# Shaping a nanobody interface against a YtxH domain-containing protein

The starting design was a 123-residue nanobody, modelled with all three complementarity-determining regions (CDRs) against a helical face of its target, a YtxH domain-containing protein. The structures and binding effects described here all come from computation, and none was measured. Residues are numbered sequentially along each chain, without an antibody scheme.

Target: MASIRDLKKNVNDVLGNIIDAVYIVEATSGNKVSKEGEKIIDDAIGTFDELITKINQKKVENRKAHLKEVRDDLEKKATALVEKVNALGE

Starting design: EVQLVESGGGLVKPGGSLRLSCAASGRTSGLRNMAWFRQAPGKEREFVSAIDPYGRTKYADSVKGRFTISRDNAKNSLYLQMNSLRAEDTAVYYCAAADTIGLYSSPEGYDYWGQGTLVTVSS

Predicted complex (target, then binder):
């Protein structure tokens, strides 16, 4: 089973890659990030804070199931954010 | 694994300017956010400013409009241009850095710290 440190790193890396992608996509459209791009970045950071808080919860009935829920939530939310990034590029 | 070294502190008169630098070395490829904090005698360490790899910034209200944070990603260097300095800006200024994506204003959001550089604003 991957450590909590590894899960936190994965959450950070996945959401950080989404932020990087916003900047890459919008570099071809002008000199600054659009309002839509900024919302994606803010949502990624908000998702990071939410998931880290969930990982740090101590009073859970089933730690293994709780952390699986975090991984599933990351995948769901990251997929939605990627789709929004793709929409920026048309 | 990441080392931060501040420089540029010194004695300056009120109304003056000073530019701080911070050089990051070691395992810097994962760094995301860099920040300046300061600590005056008898006070807790307080947030000054932060910047992400893409130039998004955050400033404490007390320095907004007077201080400008910037970074050079190729040199792994962080800068703080301090203008219109006041006596209350007197403090040890610390460079901080983190691998995480959030621009945090609390010290707990940062993993790496420098040893600090003293800024004294006095007549």

CDR1 and CDR2 met an acidic surface. Binder R32 formed a salt bridge with target D20 and a hydrogen bond to the backbone of target G16. Binder Y54 hydrogen-bonded to the same aspartate and lay against target Y23, while binder R56 rested on target I41 and paired with D42. In CDR3, T100 touched target F48, and I101 occupied a hydrophobic patch formed by target L15, I19, I45 and F48. Binder D99 and I101 also made backbone hydrogen bonds with target N12.

## The hydrophobic patch and its acidic border

The first design combined Y54W in CDR2 with I101D in CDR3, and predicted binding was greatly reduced. No reliable pose emerged. Aspartate would bring a charge into the hydrophobic patch, and tryptophan lacks the hydroxyl suited to target D20, so either edit could have been responsible.

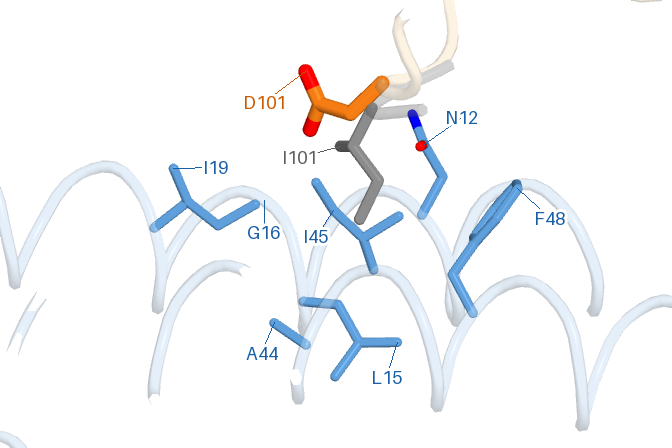
I101D near target L15, I19, I45 and F48, with the old side chain in gray, the new one in orange and target residues in blue. Only one of the repeated predictions is pictured each time, with dashes for its possible hydrogen bonds; the discussion ignores those that don't recur across predictions.

Predicted affinity for the design with T100G and Y104V, both in CDR3, fell sharply, and its placement was uncertain. Binder Y104 had only grazed target F48 and D49, whereas T100 had sat against that phenylalanine. Glycine may have removed this support and loosened the loop, although its effect was not isolated.

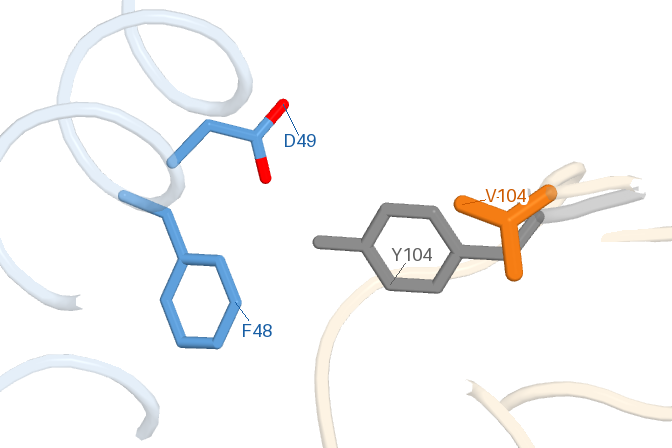
Y104V beside target F48 and D49.

With Y54R, D99E and T100G, the nanobody was predicted to bind worse. Without a dependable pose, the new contacts could not be read. Arginine might seem a natural partner for target D20, but it sacrificed the ring that had met target Y23, while glycine again removed the side chain facing target F48.

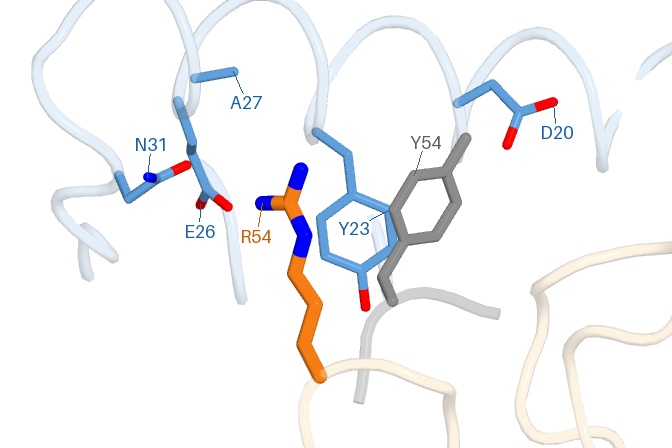
Y54R with target D20, Y23 and E26.

When Y54F and R56I were introduced into CDR2, modelled binding declined steeply, leaving no convincing arrangement of the complex. Phenylalanine lacks the hydroxyl for bonding to target D20, and isoleucine cannot form a salt bridge with target D42. Hydrophobic packing alone probably served this acidic surface poorly.

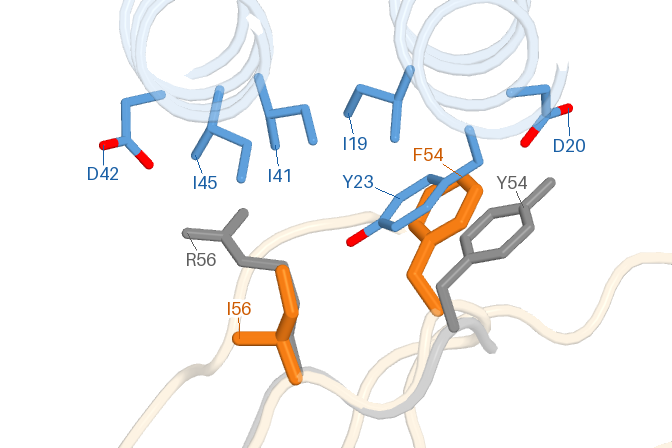
Y54F and R56I near target D20, Y23, I41 and D42.

Computed binding after Y54N, R56H and T100V was also much reduced, with the pose unresolved. The CDR2 replacements were polar but shorter, and histidine is mostly uncharged, so reach and charge may have mattered. Valine's effect beside target F48 could not be separated. The starting sequence remained the working design.

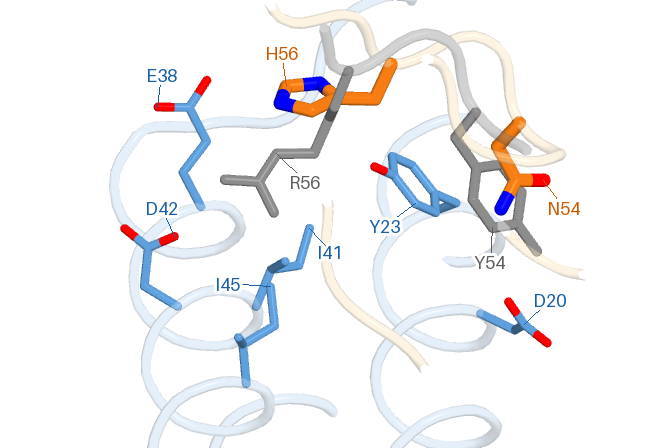
Y54N and R56H with target D20, Y23, E38 and D42.

## CDR3 along the target helices

Predicted affinity for the design carrying T100D and L103H went up. Binder D100 kept the contact with target F48 and also touched N12. Binder H103 lay against target D49 and made a backbone hydrogen bond with it, where leucine had found no lasting partner. Elsewhere, binder D52 gained a hydrogen bond to target Y23, and binder I101 reached target G16. The wider footprint plausibly explained the gain, and both edits entered the working design.

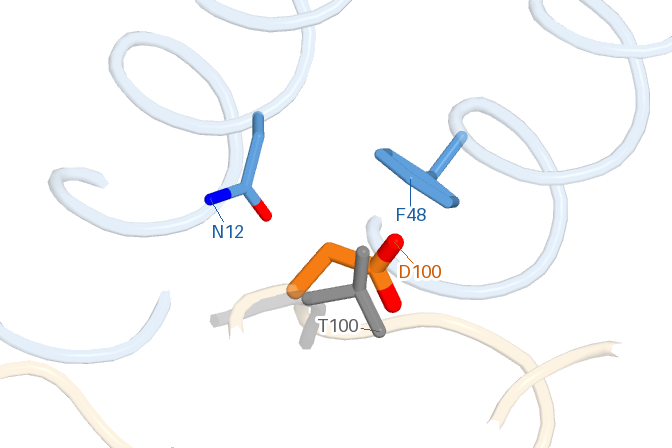
T100D with target N12 and F48.

With I101L and H103N, the nanobody was expected to bind far worse than the working design, and it could not be placed reliably. Leucine is about as hydrophobic as isoleucine but branches differently, which may have spoiled the fit around target I19 and F48. Alternatively, asparagine may have poorly replaced the ring against target D49.

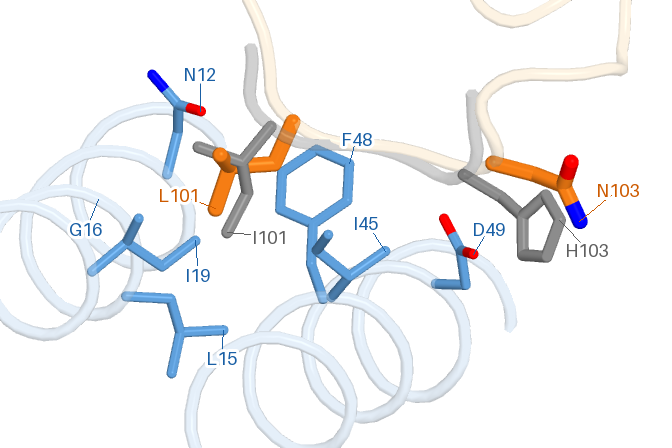
I101L and H103N near target I19, F48 and D49.

When P53K, I101V and Y104V were introduced, predicted binding improved. In CDR2, K53 formed a salt bridge with target D20, where proline had made no persistent contact. The smaller V101 gave up target L15 and G16 but retained I19, F48 and the backbone bond with N12. Binder position 104 had no steady partner before or after, while H103 gained contact with target I52. The added charge pair is an attractive explanation, though it was never tested alone. All three edits were carried forward.

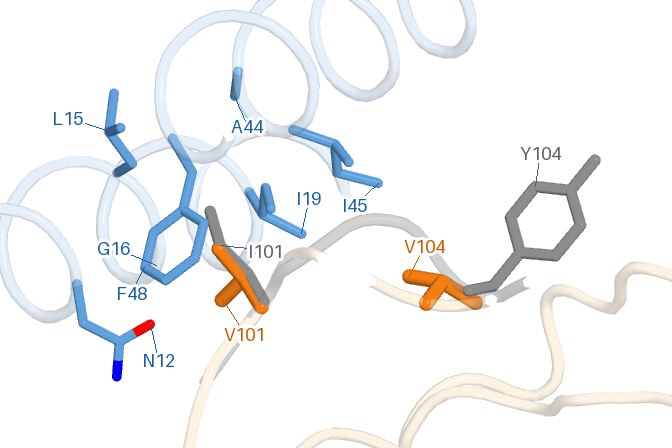
I101V and Y104V with target N12, L15, I19 and F48.

## The acidic surface and neighbouring CDR3 contacts

Modelled binding after R56E and D100N was greatly reduced. Binder R56 had bridged to target E38 and D42 and leaned on I41; glutamate merely brushed target Y23, probably repelled by those carboxylates. Binder N100 kept target F48 but lost N12, and binder H103 parted from target I52.

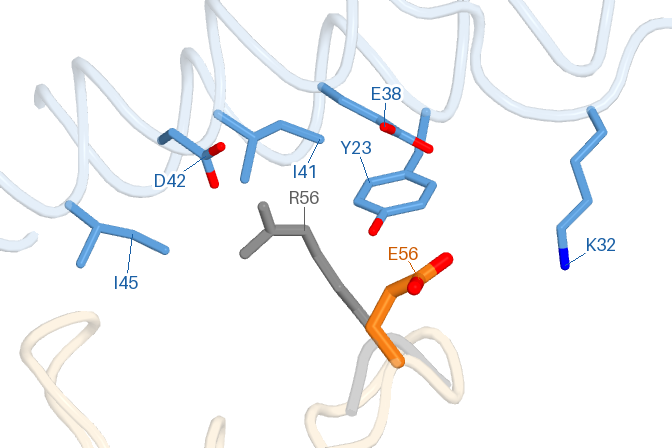
R56E with target Y23, E38, I41 and D42.

Predicted affinity for the K53L and Y54I design dropped markedly. Leucine exchanged the salt bridge with target D20 for contact with Y23, while isoleucine left both residues for target V33, E38 and I41. Binder N73 gained a hydrogen bond to target Y23, but binder R56 lost target E38 and I41, and binder D100 lost target N12. The new contacts apparently could not compensate for a CDR2 loop detached from the aspartate.

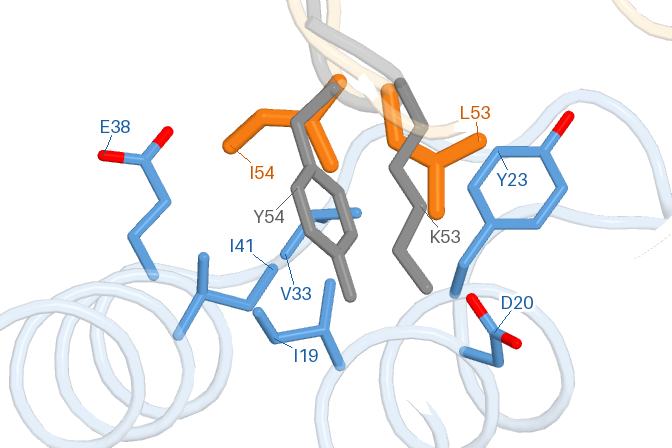
K53L and Y54I with target D20, Y23, V33, E38 and I41.

The design with D100G, V101I and H103S was computed to bind far worse. Isoleucine recovered target L15 and G16, but glycine lost target F48 and scarcely reached N12. Serine preserved the backbone bond with target D49 without histidine's packing against D49 and I52. Since isoleucine had been accommodated earlier, the losses on either side of it were the likelier cause.

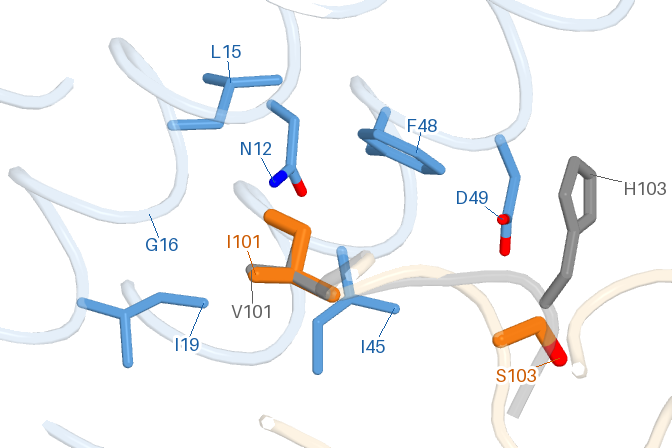
V101I and H103S near target L15, G16, F48 and D49.

When R32S in CDR1 and Y54F in CDR2 were made in the working design, predicted binding declined sharply, and no trustworthy pose was found. Each edit removed a group directed at target D20: arginine's positive charge or tyrosine's hydroxyl. This again suggested that the aspartate anchored the interface.

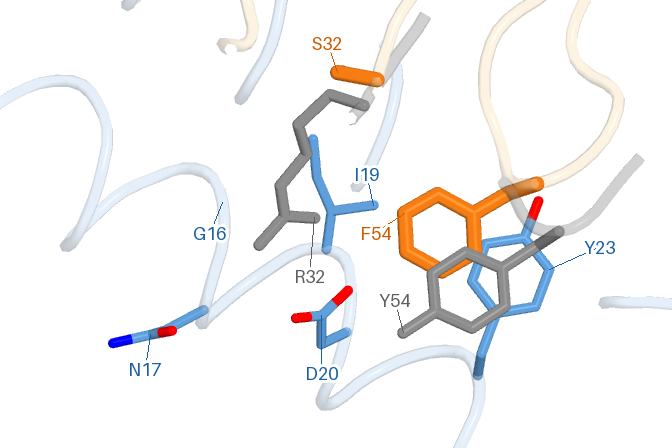
R32S and Y54F with target G16, D20 and Y23.

Expected binding after D100N and V101Y was reduced. The tyrosine lost target F48 and the backbone bond with N12, extending instead to target Y23 and hydrogen-bonding to D20. Binder K53 and Y54 lost their hold on that aspartate, as though the large ring had displaced them, and N100 no longer touched target N12. New contacts from binder D52 to target Y23 and from binder H103 to target F48 seemingly fell short of repaying these losses.

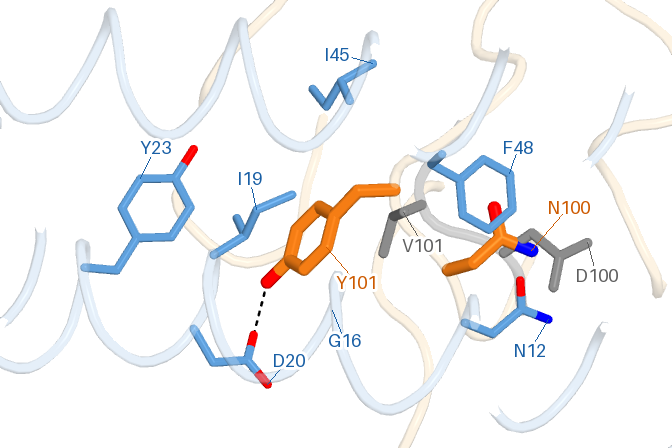
D100N and V101Y with target N12, D20, Y23 and F48.

## The rim of the interface

Predicted affinity rose for the design with D52N in CDR2 and D99E in CDR3. Binder D52 had by then only a glancing contact with target Y23, whereas asparagine hydrogen-bonded to it. Removing a negative charge near an acidic surface may also have helped. Binder E99 kept the backbone bond with target N12, so the visible change lay in CDR2, although neither edit was isolated. Both joined the working design.

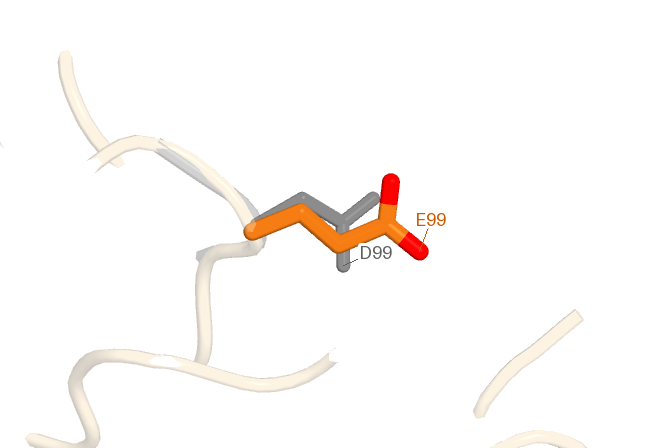
D99E in the binder, with no target residue near enough to be drawn.

With G30S and L31I in CDR1, the nanobody was predicted to bind about as well as before. Neither position engaged the target consistently in either form, which fitted the neutral result. These edits were not retained.

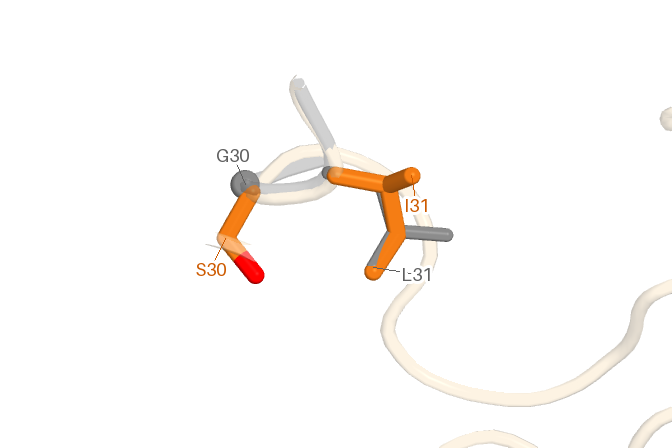
G30S and L31I in the binder, with no target residue within drawing range.

When E99L, D100S and Y110W were introduced into CDR3, modelled binding declined. Leucine maintained the backbone bond with target N12, and position 110 still had no stable contact. Serine kept target F48 but lost N12, while binder H103 slipped away from target I52. These packing losses may have accounted for the decline.

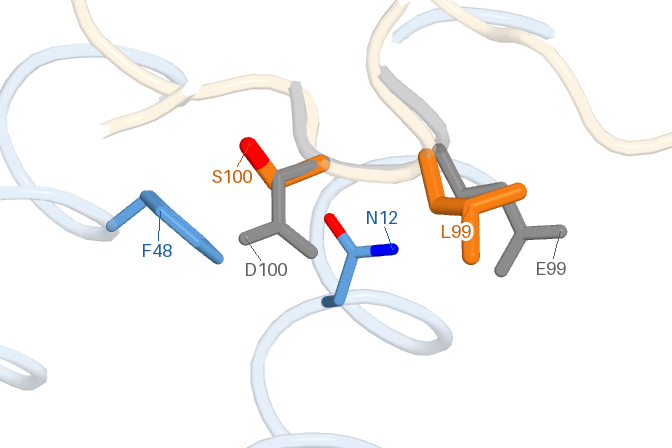
E99L and D100S with target N12 and F48.

## The interface as a whole

The best design overall carried D52N, P53K, D99E, T100D, I101V, L103H and Y104V. It was predicted to bind far better than the starting design, and its interface was modelled with confidence.

Its sequence: EVQLVESGGGLVKPGGSLRLSCAASGRTSGLRNMAWFRQAPGKEREFVSAINKYGRTKYADSVKGRFTISRDNAKNSLYLQMNSLRAEDTAVYYCAAAEDVGHVSSPEGYDYWGQGTLVTVSS

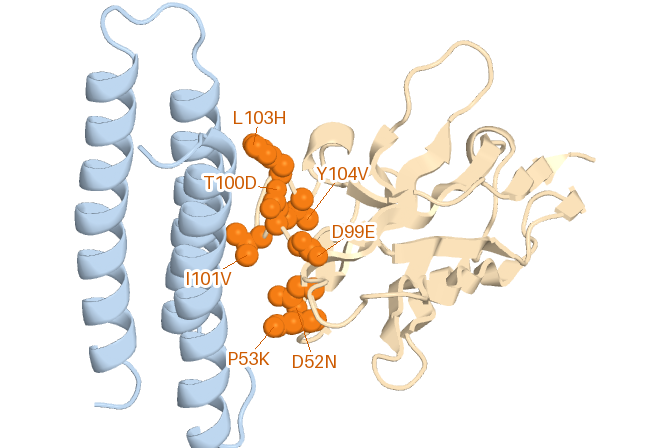
The final complex, with the target in pale blue, the binder in pale orange and side chains that differ from the start as orange spheres.

On the acidic side of this target, the predictions favored positive charges and hydrogen-bond donors: binder R32, K53 and Y54 around target D20, binder R56 reaching target E38 and D42, and binder N52 beside target Y23. In CDR3, they favored a compact, beta-branched hydrophobic residue at 101, valine or isoleucine, against target I19 and F48. Around it, they preferred aspartate at binder 100 against target N12 and F48, histidine at binder 103 against target D49 and I52, and intact backbone bonds with target N12.

Because every design combined edits, these individual preferences remain inferences. Taken together, the predictions argued against removing the partners of target D20, losing or reversing the charge at binder 56, placing a charged or bulky residue at binder 101, and trimming the side chains at binder 100 and 103.